Student: The starting design is an antibody Fv against a post-transcriptional regulator from Bacillaceae, possibly just one domain of it.

Target: MKTNHPYDSFRQHVSPALQVKLDEIQFYGYGNVKEDEFWSFLTKKKWKKPKEDVKLFEIIEDIMAVKAGEYINYSTVEALRGSDLSISEEDMKSLFK

Starting design: VH: QVQLQESGPGLVKPSETLSLTCTVSGFSMKDQLLHWVRQAPGKGLEWLGVIIDSGFAKYNTPFTSRLTISVDTSKNQFSLKLSSVTAADTAVYYCARDNESAFDHWGQGTLVTVSS VL: EIVLTQSPDFQSVTPKEKVTITCRASQSVRLILHWYQQKPDQSPKLLIKHASELASGIPSRFSGSGSGTDFTLTINSLEAEDAATYYCQQSYSFPLTFGQGTKLEIK

In silico complex, binder last:
Amino acid sequence: MKTNHPYDSFRQHVSPALQVKLDEIQFYGYGNVKEDEFWSFLTKKKWKKPKEDVKLFEIIEDIMAVKAGEYINYSTVEALRGSDLSISEEDMKSLFK
Amino acid sequence: QVQLQESGPGLVKPSETLSLTCTVSGFSMKDQLLHWVRQAPGKGLEWLGVIIDSGFAKYNTPFTSRLTISVDTSKNQFSLKLSSVTAADTAVYYCARDNESAFDHWGQGTLVTVSS
Amino acid sequence: EIVLTQSPDFQSVTPKEKVTITCRASQSVRLILHWYQQKPDQSPKLLIKHASELASGIPSRFSGSGSGTDFTLTINSLEAEDAATYYCQQSYSFPLTFGQGTKLEIK
Repeated sequence: MKTNHPYDSFRQHVSPALQVKLDEIQFYGYGNVKEDEFWSFLTKKKWKKPKEDVKLFEIIEDIMAVKAGEYINYSTVEALRGSDLSISEEDMKSLFK
Repeated sequence: QVQLQESGPGLVKPSETLSLTCTVSGFSMKDQLLHWVRQAPGKGLEWLGVIIDSGFAKYNTPFTSRLTISVDTSKNQFSLKLSSVTAADTAVYYCARDNESAFDHWGQGTLVTVSS
Repeated sequence: EIVLTQSPDFQSVTPKEKVTITCRASQSVRLILHWYQQKPDQSPKLLIKHASELASGIPSRFSGSGSGTDFTLTINSLEAEDAATYYCQQSYSFPLTFGQGTKLEIK
């Protein structure tokens, strides 16, 4: 299901930056992070007030500025809320490993 | 700006329930991991548990049968109840905010003494 | 449970000298290891997060290094105000655990 965010049209153009950030988060040992979930984090937390005239480089800068610990905090909270019923107890332990 | 403050009785009798409240300000409890940590006099730090605004909590293993952490977002508070206390539960109790997996802000701590 | 063992338990150091404190984890915590300073009768204060990232407002004489099981906190050119107890802490795996602490005194 699409998010309804003004920046959604940029998503394919910034895919390399997304992948770099996902690899960084996995390097910290925080398990596998799905791109859709990371995009949802960006649209809900980082881009609550999107700019009408945003430039591609600004979106890339925002993606690259995300710290692994920041995302893992968000992801841990969302998992505990039960926002994704497919998350098993084993997958939650991966988020901390 | 970001502040956490513990409150509650400083003296609790053995076998009774220790009850503390942490009042937070300068940040929203939504999407926050909030922790309780304690320190027995002259000893190190011991993690007790964590809660999120939905009320889901996770506890350190020795405390799972005695410890309850709860949250009241309308009051900007989260609370700790530890039942069946003994002298071993005498400690300074801290609440702390989790940011990027680290405790970046702590309350000032409150000493709770378990004594008859 | 991941046990964190600090070394030394206590150290007396002359001002302006370099101080090294170690933390060893019983199993890998990757980079999810943090350092705190606690002065007498005060709350702990975050110094270093994720092994090497300096927390906001912390002087640059503090630094951290390591990954996996072996971590080091370094204080270059010790100041009198650095007399405190230092703790490492891991958030890699529940339950969260602290090292036993290293007490640092100034001669």

How does it sit?

Tutor: Structures and outcomes here are computed, not measured, with each effect drawn from a comparison of predicted interfaces. H: and L: mark the binder's heavy and light chains, target residues have no prefix, and numbering is sequential along each chain.

In CDR-H1 and CDR-H2, H:D31 forms salt bridges with K45 and R81, and H:D53 also pairs with R81. H:L33, H:I52 and H:F56 cover a helical surface made of T76, V77, L80 and R81. CDR-H3 reaches toward G69, while the light chain gathers mainly around Y28. Each round is compared with the template, meaning the best design so far.

Student: What does the replacement H:E100→L do?

Tutor: This CDR-H3 glutamate lies against K67, G69 and E70. With leucine, computed binding goes down sharply, and no reliable pose emerges. A hydrophobic side chain may suit this charged patch poorly.

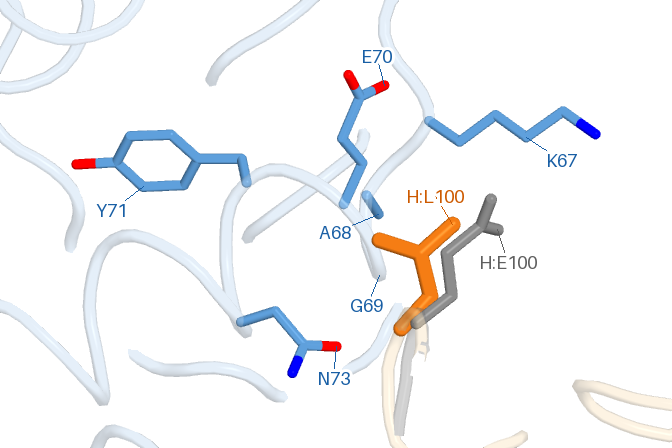
H:E100→L is overlaid on the template's pose near K67, G69 and E70, with the old side chain gray, the new one orange and target residues blue. These views use one predicted model apiece and draw its polar contacts as dashes; the text counts only contacts that most of the models share.

Student: And H:L33→T?

Tutor: The leucine rests on T76 and V77. Threonine is predicted to be tolerated, though the template stays. The pose shifts, bringing it against L80. H:N99 gains a hydrogen bond to N73 while H:D31 loses its bridge to R81, so gains and losses may cancel.

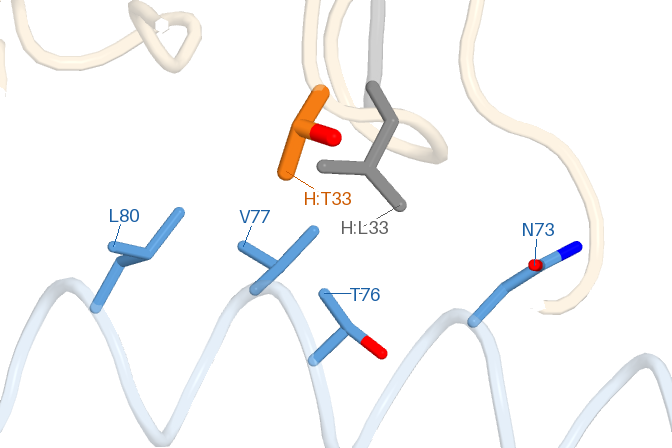
H:L33→T is shown with T76, V77 and L80.

Student: What about L:I32→R, in CDR-L1?

Tutor: The isoleucine touches Y28 and Y30. Predicted affinity holds level, so it remains. Arginine still meets Y30 and hydrogen-bonds to the G29 backbone, perhaps making up for leaving Y28.

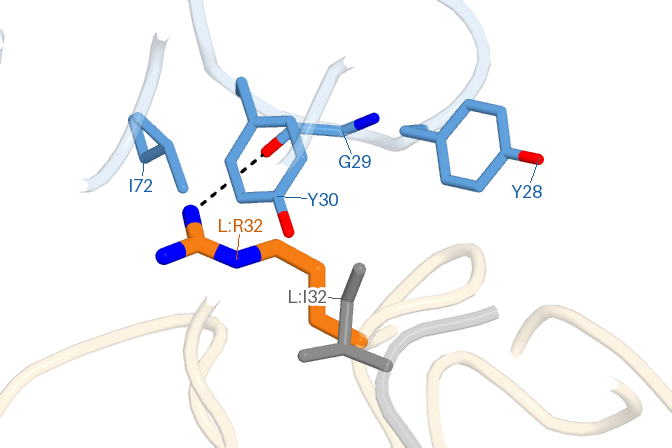
L:I32→R appears beside Y28, G29 and Y30.

Student: Does L:S93→D matter?

Tutor: This CDR-L3 serine only grazes K97. The replacement is expected neither to help nor to hurt, and is not kept. Aspartate finds no steady partner, suggesting a peripheral position.

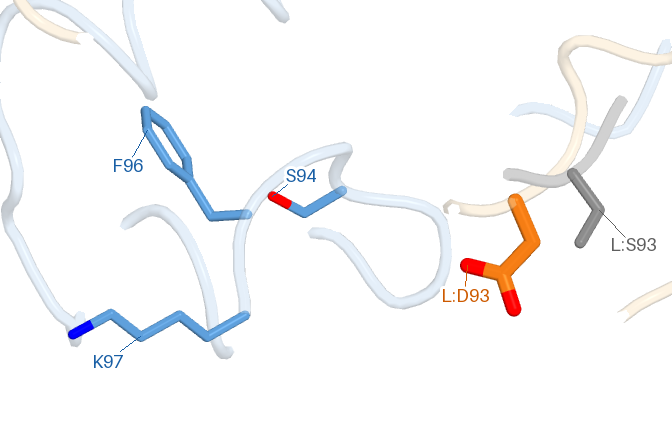
L:S93→D is drawn with S94, F96 and K97.

Student: And next door, L:F94→P?

Tutor: The phenylalanine leans on F96. Computed binding hardly moves, leaving the template alone. Proline contacts L95 and F96, so a smaller nonpolar ring seems sufficient.

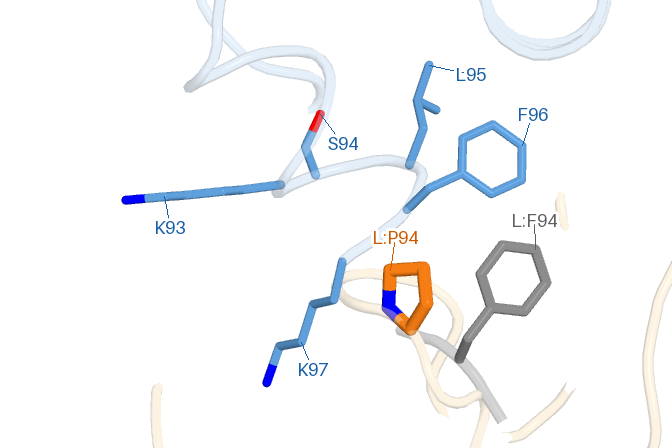
L:F94→P is shown near L95 and F96.

Student: How does L:R30→L fare?

Tutor: This CDR-L1 arginine sits against G29. There is a large predicted loss, and the binder cannot be placed with confidence. That modest contact hardly explains it, though arginine's ability to donate hydrogen bonds to nearby backbone may matter.

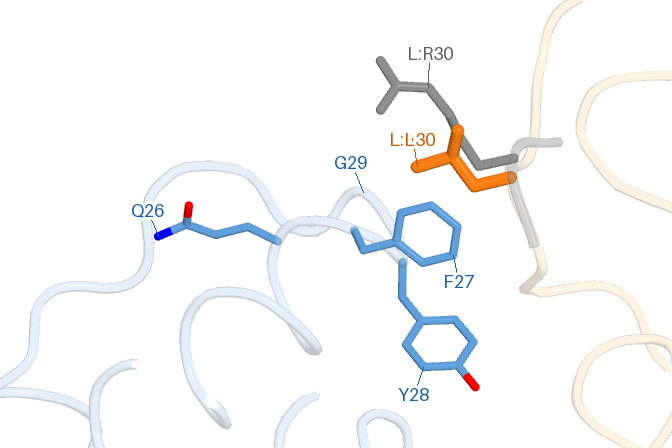
L:R30→L appears with Q26, Y28 and G29.

Student: What happens with H:D31→R?

Tutor: The aspartate bridges K45 and R81, although it also lies near the negative E78. Predicted affinity falls steeply, with no dependable pose. Arginine probably turns attraction to the two positive residues into repulsion.

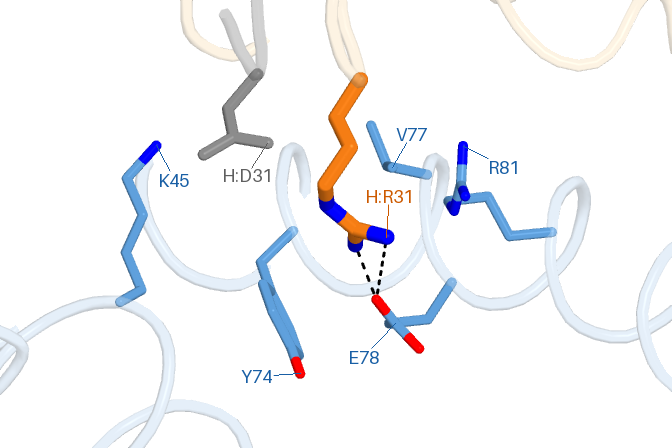
H:D31→R is drawn among K45, E78 and R81.

Student: What about H:E100→G?

Tutor: This removes the side chain lying along K67, G69 and E70. It is predicted to be tolerated, without becoming the template. Glycine only brushes the target, but hydrogen bonds appear elsewhere, to N73 and Y30. Glutamate thus seems dispensable, and leucine's problem is probably what it adds.

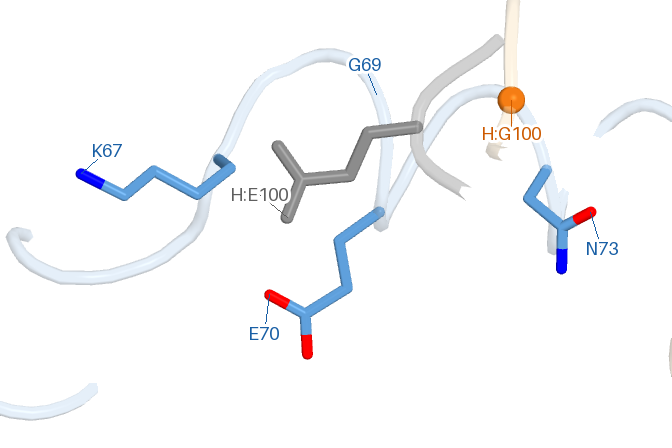
H:E100→G is shown with K67, G69 and N73.

Student: And H:D31→T?

Tutor: Again the starting point is the aspartate paired with K45 and R81. Threonine is expected to hurt badly, and the modelled pose becomes uncertain. It cannot form salt bridges, so losing the charge appears costly even without reversing it.

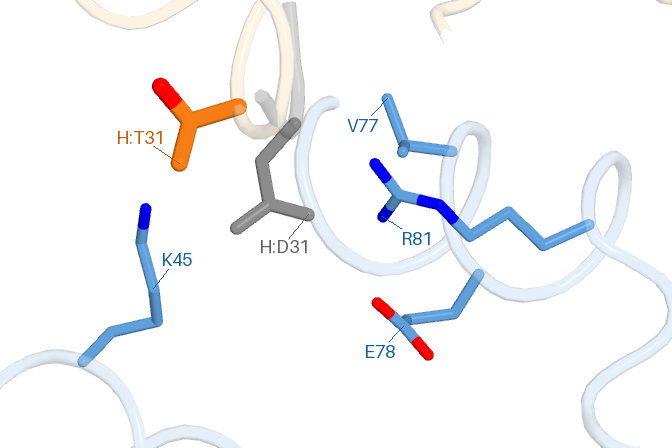
H:D31→T is overlaid on the template's pose near K45 and R81.

Student: What does H:E100→D give?

Tutor: It shortens the side chain touching K67, G69 and E70. That is predicted to be very damaging, with no trustworthy placement. Charge alone evidently does not suffice. Since glycine is tolerated, perhaps aspartate and leucine, which both branch closer to the backbone than glutamate, fit awkwardly.

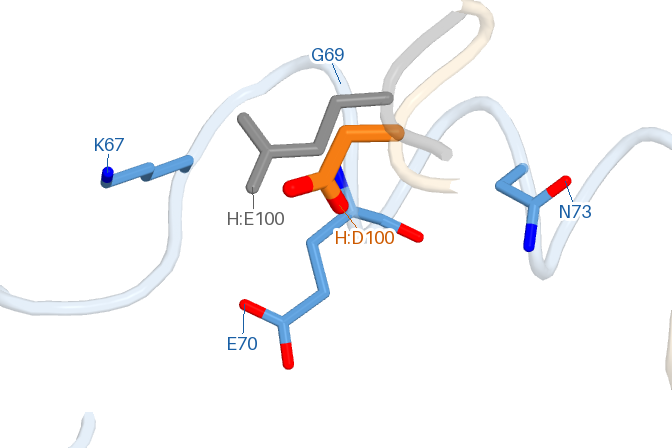
H:E100→D appears beside K67, G69 and E70.

Student: How about H:D98→Q?

Tutor: This CDR-H3 aspartate scarcely reaches N73. Computed binding goes up, and the variant becomes the template. H:Q98 makes a hydrogen bond with N73 that involves backbone. A longer, neutral residue may let the loop settle against the helix.

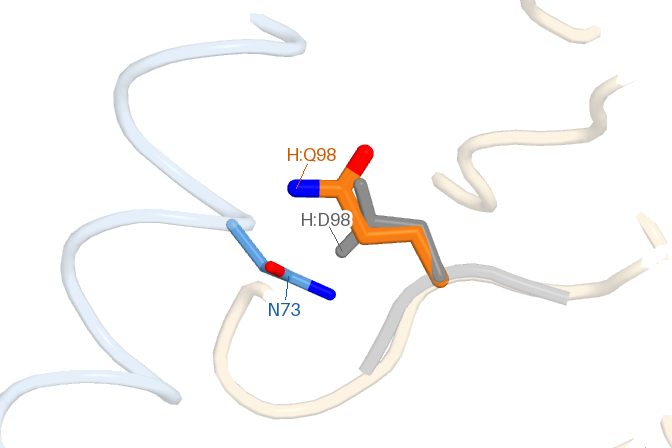
H:D98→Q is shown with N73.

Student: On that template, what does L:Y92→R do?

Tutor: The CDR-L3 tyrosine makes glancing contact with G29. Predicted affinity is about the same, so tyrosine stays. Arginine hydrogen-bonds to the G29 backbone, and L:H50 to Y30, but these bonds may only repay the cost of displacing water.

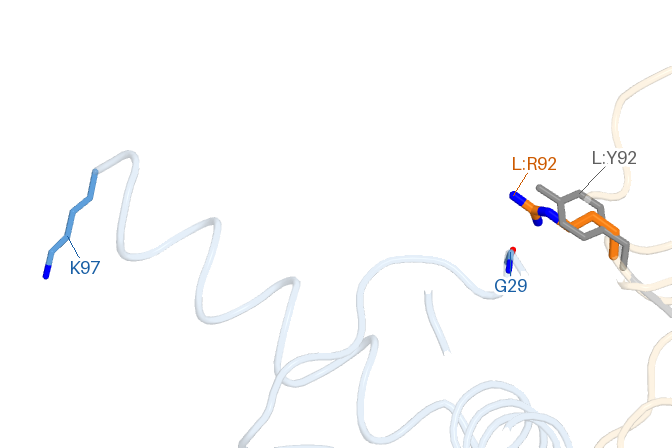
L:Y92→R is drawn with G29 and K97.

Student: And H:D31→V?

Tutor: The template still has aspartate bridging K45 and R81. The result is a predicted loss. Valine nestles against K45 and Y74, while L:F94 loses contact with T76. As with arginine and threonine, the missing negative charge is the likely cause.

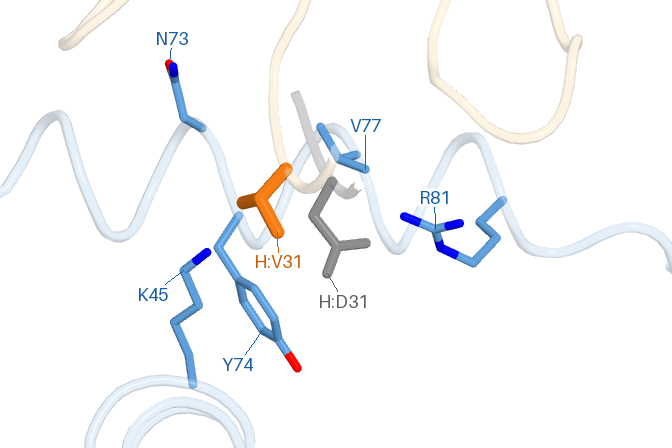
H:D31→V appears with K45, Y74 and R81.

Student: What about H:L33→Q?

Tutor: The leucine now covers N73, T76 and V77. Computed binding goes down a long way. Glutamine meets V77 and L80 instead, and the backbone hydrogen bonds linking H:Q98 and H:S101 with N73 disappear, as does the bond from L:E53 to Y28. A long polar side chain may unsettle this region where compact threonine, on the earlier template, is accommodated.

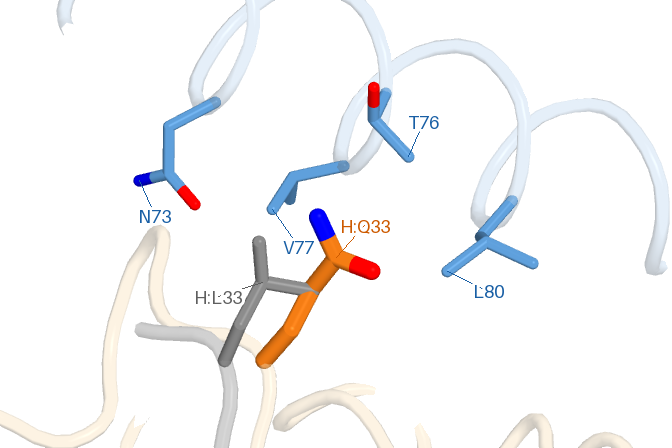
H:L33→Q is shown with N73, T76, V77 and L80.

Student: Does H:I52→L change anything?

Tutor: This CDR-H2 isoleucine lies across V77, L80 and R81. Predicted affinity falls. Leucine touches the same residues, so the contacts do not explain it; isoleucine's branching may simply fit better.

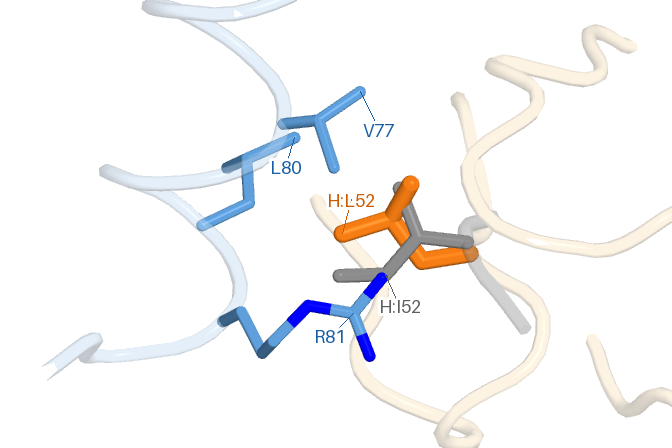
H:I52→L is drawn against V77, L80 and R81.

Student: And H:F56→T, in the same loop?

Tutor: The ring contacts L80 and S83. The replacement is predicted to be advantageous and joins the template. Threonine keeps only L80. No new contact accounts for the gain, though a smaller side chain may be easier to accommodate at the helix's end.

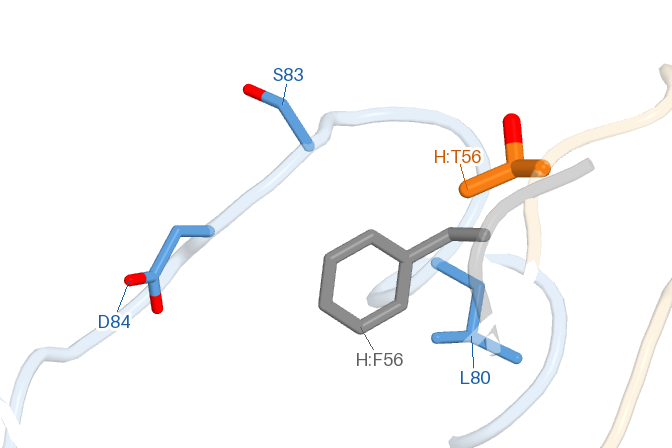
H:F56→T appears near L80, S83 and D84.

Student: What does H:S101→T do?

Tutor: This CDR-H3 serine has a backbone hydrogen bond with N73. Threonine brings a predicted gain and is carried forward. It keeps that bond and adds contact with I72, plausibly through its extra methyl group. H:Q98 gains another hydrogen bond to N73 and L:Y92 settles onto G29, although H:K58 leaves L80.

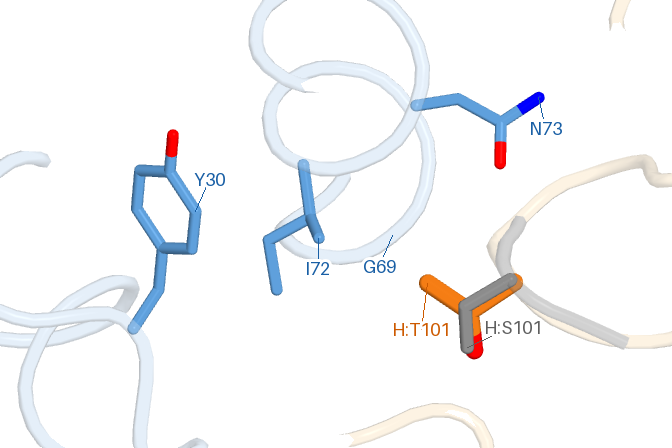
H:S101→T is shown with I72 and N73.

Student: How about H:T56→V?

Tutor: The threonine touches L80. Computed binding is essentially unchanged, so the template keeps it. Valine is similar in shape and touches L80 too, suggesting that the hydroxyl matters little.

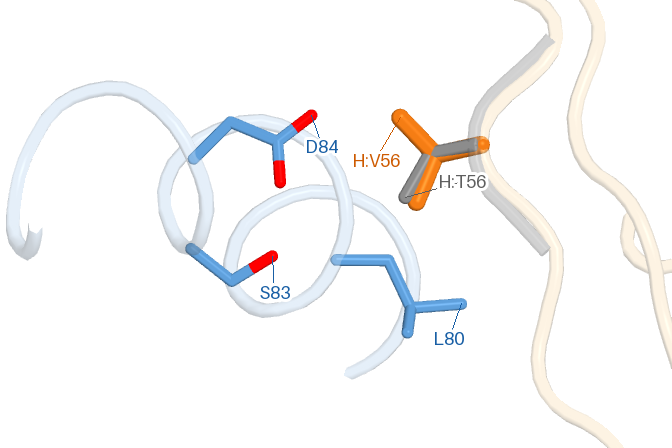
H:T56→V is drawn with L80, S83 and D84.

Student: Which design ranks highest overall?

Tutor: The one combining H:D98→Q, H:F56→T and H:S101→T. Its predicted binding is far better than the starting design's, and its interface is modelled with confidence.

Final design: VH: QVQLQESGPGLVKPSETLSLTCTVSGFSMKDQLLHWVRQAPGKGLEWLGVIIDSGTAKYNTPFTSRLTISVDTSKNQFSLKLSSVTAADTAVYYCARQNETAFDHWGQGTLVTVSS VL: EIVLTQSPDFQSVTPKEKVTITCRASQSVRLILHWYQQKPDQSPKLLIKHASELASGIPSRFSGSGSGTDFTLTINSLEAEDAATYYCQQSYSFPLTFGQGTKLEIK

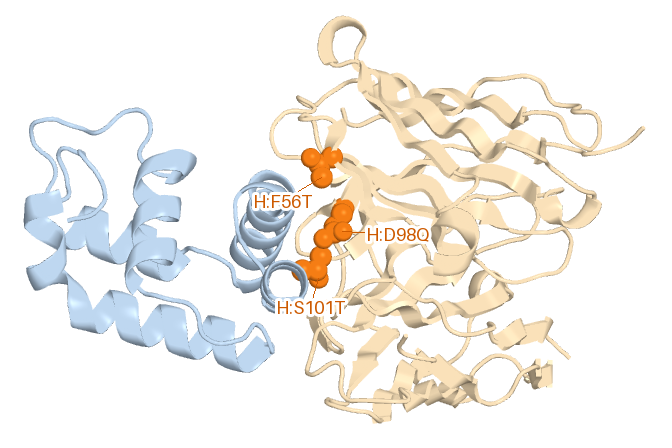
The whole final complex shows the target in pale blue and the binder in pale orange, with side chains that differ from the start as orange spheres.

Student: So what does this target want from a binder?

Tutor: The predictions favor aspartate at H:31, facing K45 and R81, with leucine at H:33 and isoleucine at H:52 on the helix around V77. Near I72 and N73, they favor glutamine at H:98 for hydrogen bonding and threonine at H:101 for added packing. Beside L80, compact threonine or valine suits H:56. On the light chain, they favor keeping arginine at L:30, which hydrogen-bonds to the Q26 backbone in the final model, while L:32 and L:92 to L:94 accept the replacements tried.

They argue against removing the negative charge at H:31, against glutamine at H:33, and against leucine at H:52 or L:30. At H:100, glutamate, which ends up in a salt bridge with K67, and glycine are both acceptable, but leucine and aspartate are predicted to be very damaging.